# Replacements in a minibinder directed at the 3-isopropylmalate dehydratase small subunit

The target was the 3-isopropylmalate dehydratase small subunit from Bacteria candidate phyla.

Target sequence: MVIRGKAWKFGDFISTDLIAAGRYAHLRDNLPEFVKHVLEDADKDFAAAALKGDQTYIVVGGRNFGQGSSREHAARLIKLAGVPVVLAKSFARIFYRNCFNIGMPALTVDTDQIAHGDEVEIDLKHGVVRNRTRQKELATGRIPPVMLTILEEGGVVDYIKKHGDLIFDEARTR

Starting binder sequence: MTTRERIKALYKLVDKEFKEFKKEMKKQGKPTEQELNIKDLFEDVLDTLATLMEQEKEKEEAKQ

Here is the predicted structure of the unmutated complex.
């Protein structure tokens, strides 16, 4: 409902290569190992801090976050690191969609008003980011109720599986 | 409800909210980037649900 965390600030143009470096492509089928290197080329300290697990971090970027290849692993790695929300001034279209489809909100907001280390609260229902450190409220725009419900369930596929799991049983190996 | 009926119900609900969302976008003039992203998500969700309904119809027909 309300998500809280400490901002980890990145710059503009954080590409999928910066999120999930190509030198680690051999780990694409081993995400627990790959996540140890998430965002490594953007900030070498992020993955270790996030995976320590004692602090929830919010990834905060600038313009065109997630540009480059359409690899779903970039969004999945950020979520696997324990990041519940990504904030940016804008997102690459396919990265934005990938975040939605794994149940990790990506919200467009004026991230110039958020500094590294700021305590932030995200109210998805009302489309508001509250910077508690700077005592500012930033509008992100409302997410329509049905879309918010789908997002909270982890995307359309997971929503249908959870509420009608008979839909996909034959299509899924397990 | 059948699986196809559940998907159809969700389709109708998503479509109803999409129509209201587009109406609100037009009231505000130039849409924000967040609004354009949400519009694209609505279109993607509706396309996915339509595909899933067709797949369920095929499964039902194959069971005849």

All structures and binding outcomes were computed, and none was measured.

## T3I/E33N/N37L

With T3I/E33N/N37L, predicted binding stayed about where it was. In the binder's second helix, Asn33 kept the contact of Glu33 with target Ser90 and added a hydrogen bond to the backbone of target Phe91. Binder Leu37 reached target Phe91, Arg93 and Tyr96, whereas Asn37 had met only Tyr96. Binder Ile3 made no lasting contact, and Asp44 lost its salt bridge to target Arg97, which may have offset the gains. The starting design remained the parent.

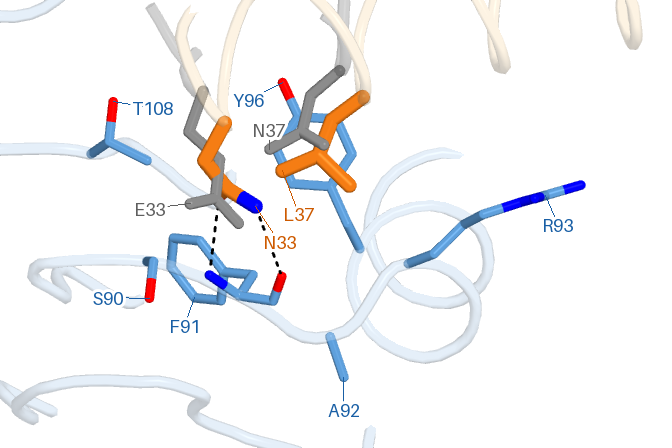
N37L and E33N are shown near target Ser90, Phe91, Arg93 and Tyr96, with old side chains gray, new ones orange and target residues blue. The close-ups each come from a single predicted structure, whose polar contacts are dashed; the discussion ignores those that don't recur across predictions.

## T3I

Modelled binding, given T3I alone, stayed roughly level. Thr3, early in the binder's first helix, had only grazed target Leu166, and isoleucine found no consistent partner, suggesting that the position contributed little. The parent was retained.

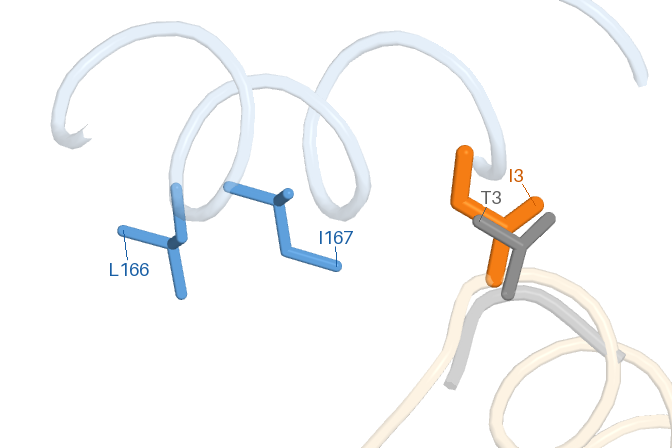
T3I is shown with target Leu166 and Ile167.

## E17R/L41I

Once E17R/L41I was introduced, the predicted interaction weakened. In the binder's first helix, Glu17 had lain against target Pro145 and Val146 and hydrogen-bonded to the Val146 backbone. Arginine, whose side chain cannot accept a hydrogen bond as a carboxylate does, only touched Val146. In the second helix, Ile41 retained target Tyr96, Arg97 and Phe100 but, unlike leucine, missed Met147. Either replacement could have caused the decline, and neither was kept.

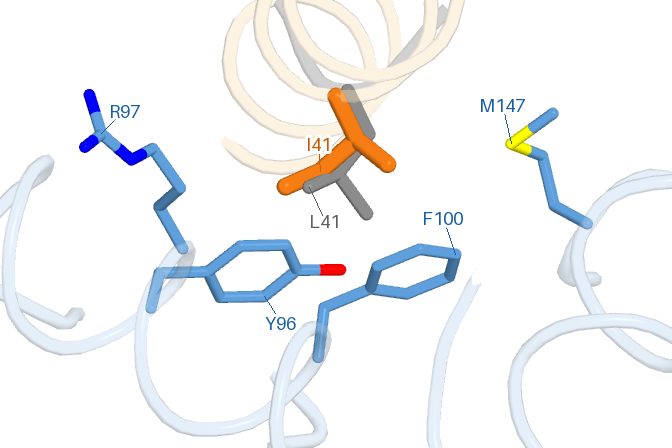
L41I is shown with target Tyr96, Arg97, Phe100 and Met147.

## Q34F

In the case of Q34F, computed binding got better. Gln34, in the binder's second helix, had hydrogen-bonded to the side chain and backbone of target Thr108. Phenylalanine instead rested on the target loop at Gly141 and Arg142, where exposed backbone may suit a flat ring. Binder Glu17 also gained contact with target Pro144 and a hydrogen bond to the Met147 backbone, although binder Val14 and Leu41 lost target Val146 and Met147, respectively. This mutant became the parent.

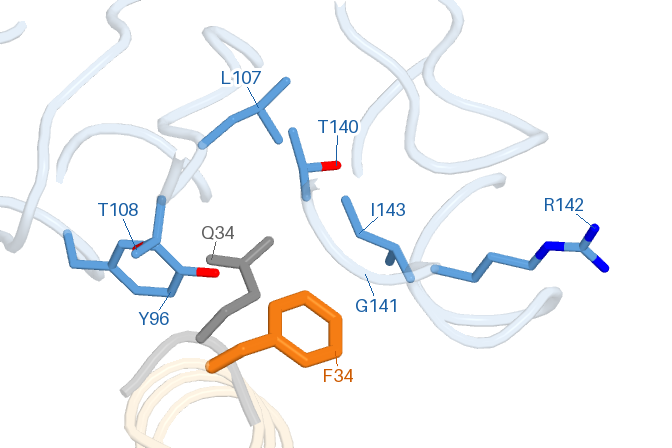
Q34F is shown with target Thr108, Gly141, Arg142 and Ile143.

## F34Y

Predicted binding, given F34Y, dropped. Binder Tyr34 stayed against target Gly141 but exchanged the packing with Arg142 for a hydrogen bond to its backbone, and binder Glu33 left target Ser90. Accommodating the hydroxyl may have displaced the ring at a cost that the new bond did not repay. The parent kept Phe34.

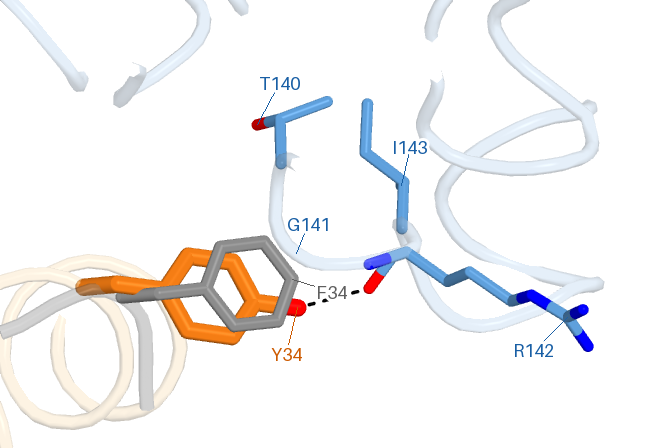
F34Y is shown with target Thr140, Gly141, Arg142 and Ile143.

## K12Y/V45W

Once K12Y/V45W was introduced, the modelled interaction weakened greatly. Binder Lys12 had merely brushed target Glu170, and Tyr12 made no stable contact. In the second helix, Val45 had sat against target Phe100 and Met147; tryptophan met Met147, Ile150 and Val156 and hydrogen-bonded to Asn101. Despite gains nearby, binder Glu17 lost target Pro144 and its bond to the Met147 backbone, and binder Thr48 lost target Val156. The bulky indole may have wedged the surfaces apart, although it was not tested alone. The mutant was discarded.

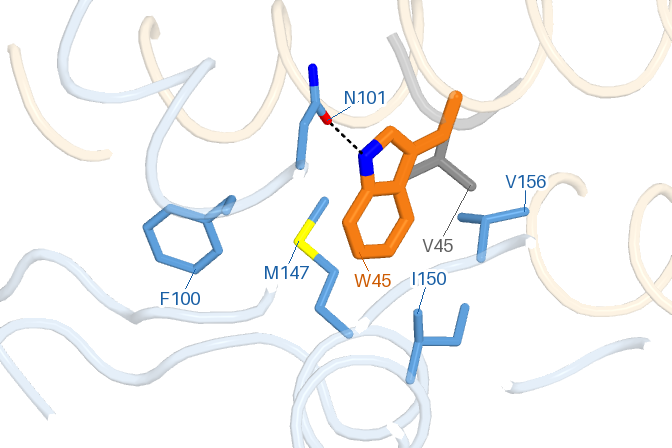
V45W is shown with target Phe100, Asn101, Met147, Ile150 and Val156.

## T3I/F21L/I38M

With T3I/F21L/I38M, predicted binding improved. In the binder's second helix, Ile38 had touched only target Pro144, while the longer, flexible methionine also reached Ile143. Binder Leu10, Phe34 and Leu41 gained target Ile150, Ile143 and Met147, respectively. In the first helix, Leu21 gave up the contact of Phe21 with target Pro144, and position 3 remained unengaged. The contacts pointed toward Met38, but this mutant did not separate the effects. All three replacements entered the parent.

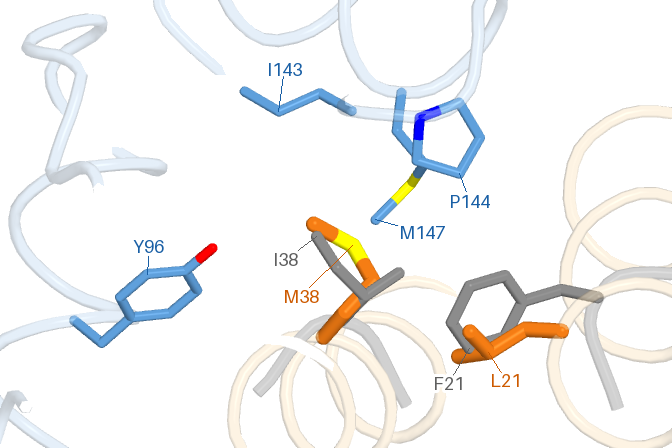
I38M and F21L are shown with target Tyr96, Ile143, Pro144 and Met147.

## N37L/L41T

Computed binding, given N37L/L41T, rose. Binder Leu37 again extended the contact of Asn37 from target Tyr96 to Phe91 and Arg93, whose rings and aliphatic stem plausibly suit a nonpolar partner. One turn along, the smaller Thr41 released target Tyr96 but held Phe100 and Met147, and binder Asp44 gained a hydrogen bond to target Asn101. Because N37L had earlier belonged to a neutral mutant, the benefit may have depended on Thr41 or on the changed background. Both replacements were carried forward.

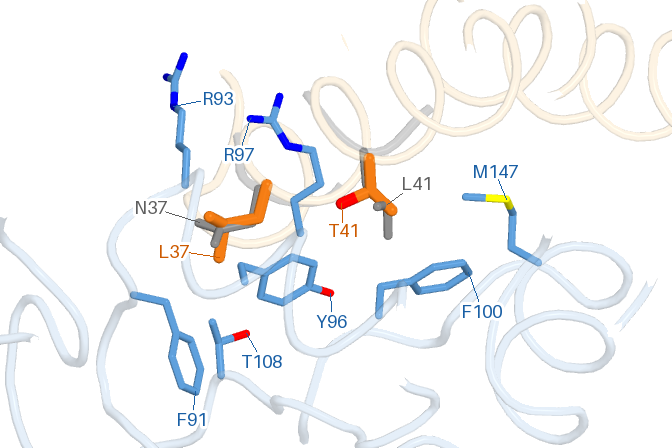
L41T and N37L are shown with target Phe91, Arg93, Tyr96, Phe100 and Met147.

## F34I

Once F34I was introduced, the predicted interaction weakened. Binder Phe34 had spanned target Gly141, Arg142 and Ile143, whereas isoleucine touched only Thr108 on a target strand. Binder Glu33 and Leu37 also lost target Ser90 and Phe91, respectively. Hydrophobicity alone was apparently insufficient, since the short, branched side chain did not cover the loop. The parent was unchanged.

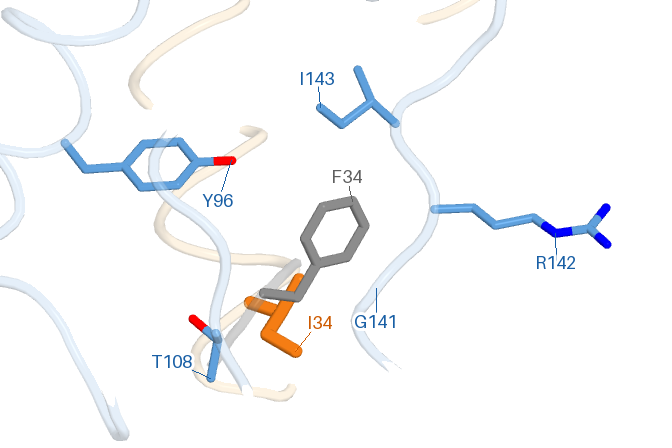
F34I is shown with target Thr108, Gly141, Arg142 and Ile143.

## L49K

With L49K, predicted binding got much worse. Leu49, in the binder's second helix, had nestled against Val156 and Ile160 of a target helix. The mutant could not be placed reliably on the target, so its contacts were unknown, but the cost of burying a charge against these nonpolar residues was a likely cause. Binder Leu49 was retained.

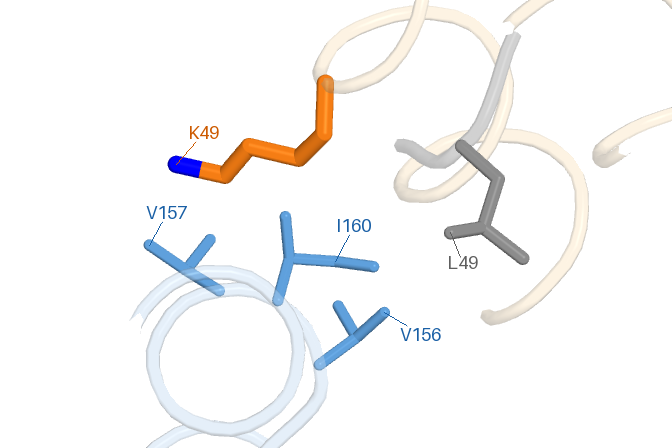
L49K is shown overlaid on the parent's pose, with target Val156, Val157 and Ile160.

## M38I

Modelled binding, given the reversion M38I, dropped sharply. Binder Met38 had contacted target Tyr96, Ile143 and Pro144; isoleucine traded Ile143 for Met147. Binder Glu17 lost target Pro144 and its bond to the Met147 backbone, and binder Glu33 lost target Ser90. New contacts with target Val146 and Thr108 did not compensate. This single replacement isolated the value of methionine, whose unbranched chain probably let both binder helices settle against the loop. The parent kept Met38.

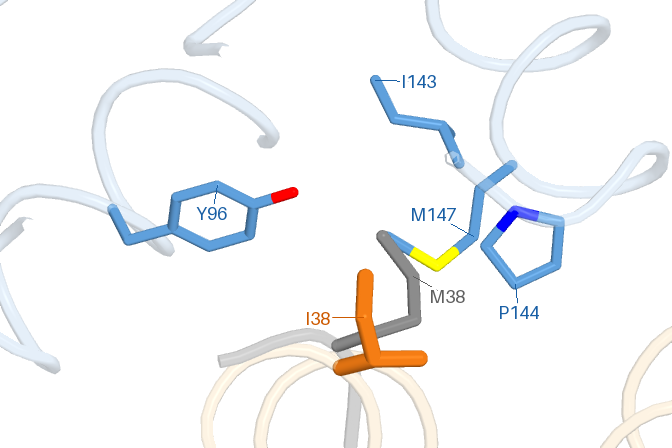
M38I is shown with target Tyr96, Ile143, Pro144 and Met147.

## L13A/F42Q/V45T

Once L13A/F42Q/V45T was introduced, the computed interaction persisted essentially unaltered. Binder Ala13 touched target Val146, as leucine had. In the second helix, Gln42 kept target Met147 but lost Pro144, and Thr45 kept target Met147 and Val156 but lost Phe100. Target Met147 also left binder Thr41 and gained binder Val14 and Met38, a repacking that may have made up for the smaller or more polar side chains. The mutant was not adopted.

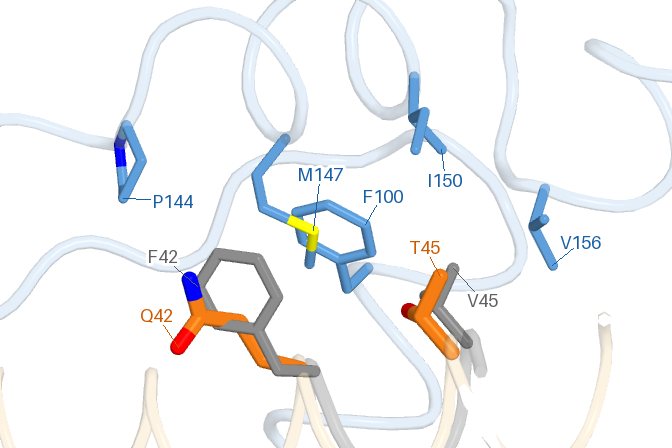
V45T and F42Q are shown with target Phe100, Pro144, Met147 and Val156.

## L10H/L13K/F34L

In the case of L10H/L13K/F34L, predicted binding got far worse, and the binder shifted on the target. Binder Leu10 had lain against target Ile150 and Tyr159; histidine instead hydrogen-bonded to Tyr159 and touched His163. Binder Lys13 lost leucine's contact with target Val146. Binder Leu34 met target Tyr96 and Gly141 but relinquished Arg142 and Ile143. Binder Glu17 again lost target Pro144 and the Met147 backbone bond. Both the added polarity in the first helix and the missing ring may have contributed. None of the replacements was kept.

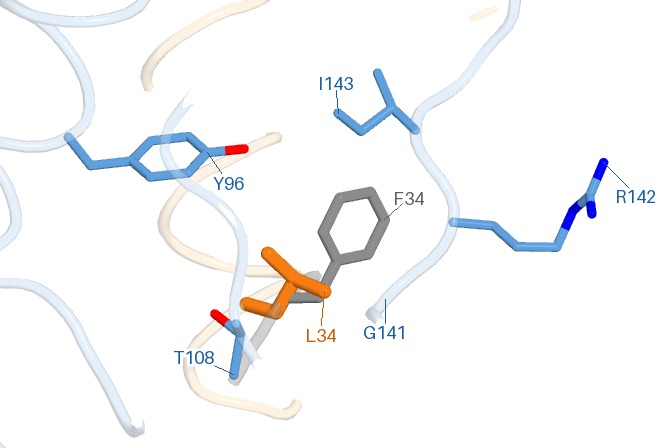
F34L is shown with target Tyr96, Gly141, Arg142 and Ile143.

## E33H

Expected binding, given E33H, stayed about level. Binder His33 preserved glutamate's contact with target Ser90 and added a hydrogen bond to the Phe91 backbone, as asparagine had earlier. Such a bond may gain little when it merely replaces one to water. The parent retained Glu33.

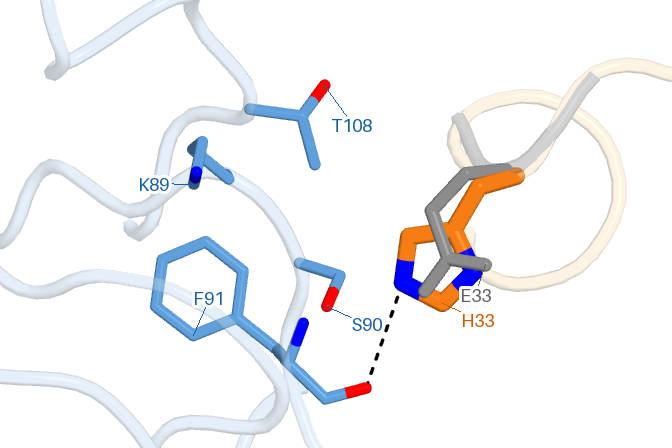
E33H is shown with target Lys89, Ser90, Phe91 and Thr108.

## T48I

Once T48I was introduced, the predicted interaction remained much the same. Threonine and isoleucine at this position in the binder's second helix both touched only target Val156, so the extra nonpolar surface apparently found nothing further to cover. The replacement was not carried forward.

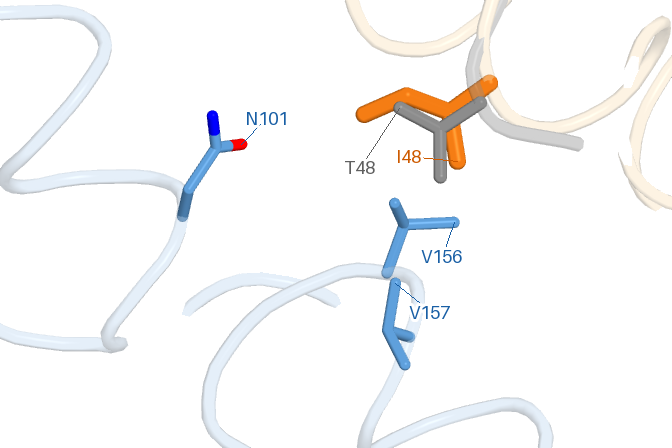
T48I is shown with target Asn101, Val156 and Val157.

## M38S/D40P/F42Y

With M38S/D40P/F42Y, computed binding got much worse, and no dependable arrangement of the complex emerged. In the parent, Met38 had met target Tyr96, Ile143 and Pro144, binder Phe42 had met target Pro144 and Met147, and binder Asp40 had only skimmed target Arg93. Serine probably removed important packing, and proline may have distorted the second helix, but neither effect could be separated from that of tyrosine. The mutant was discarded.

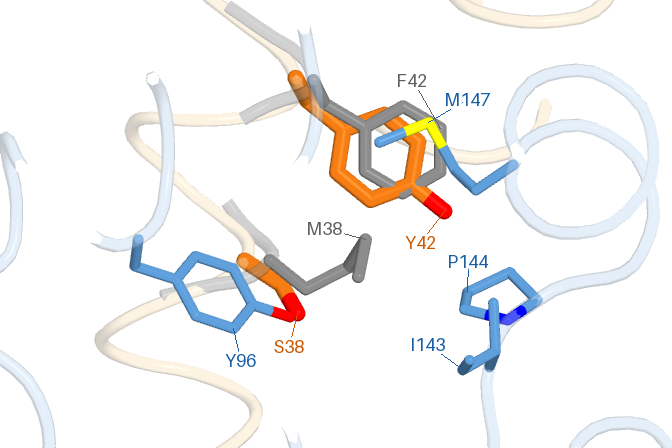
M38S and F42Y are shown with target Tyr96, Ile143, Pro144 and Met147.

## T3I/F21L/Q34F/N37L/I38M/L41T

The best design carried these six replacements. It was predicted to bind far better than the starting design, and its interface was modelled with confidence.

Final binder sequence: MTIRERIKALYKLVDKEFKELKKEMKKQGKPTEFELLMKDTFEDVLDTLATLMEQEKEKEEAKQ

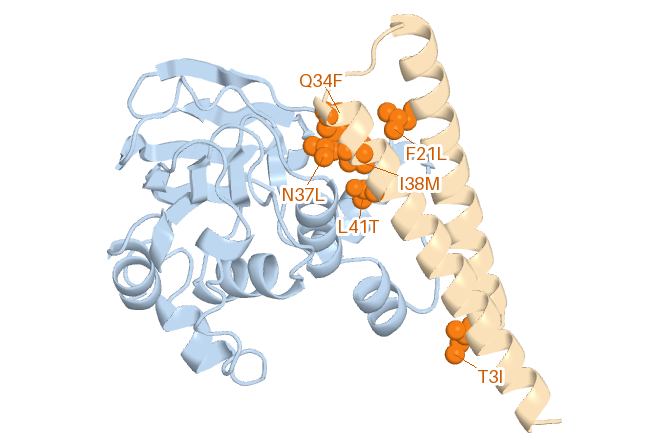
The whole final complex is shown with the target pale blue, the binder pale orange and the side chains that differ from the start as orange spheres.

The predictions favored a binder that closely covered the target from Gly141 to Met147. On the binder, this meant phenylalanine at 34 along the loop, methionine at 38 reaching target Ile143, and glutamate at 17 bonding to the backbone of target Val146 and Met147. Binder Glu17 was never replaced alone, but its bond to Met147 was missing from every severely impaired mutant that could be placed.

The favored design also set binder Leu37 and Thr41, adopted as a pair, against the target's aromatic Phe91, Tyr96 and Phe100. Binder Leu10 and Leu49 supplied nonpolar cover for target Ile150, Val156, Tyr159 and Ile160. Binder positions 3, 33 and 48 tolerated the replacements tried, and 13, 42 and 45 jointly accepted smaller side chains.

The predictions disfavored lysine at binder position 49, isoleucine at 38, and glutamine, tyrosine or isoleucine at 34. With less certainty, because the replacements came in combination, they also argued against bulk at 45, polar or charged residues at 10 and 13, and proline within the second helix. Overall, they favored well-fitted nonpolar side chains over replacements that simply offered another hydrogen bond.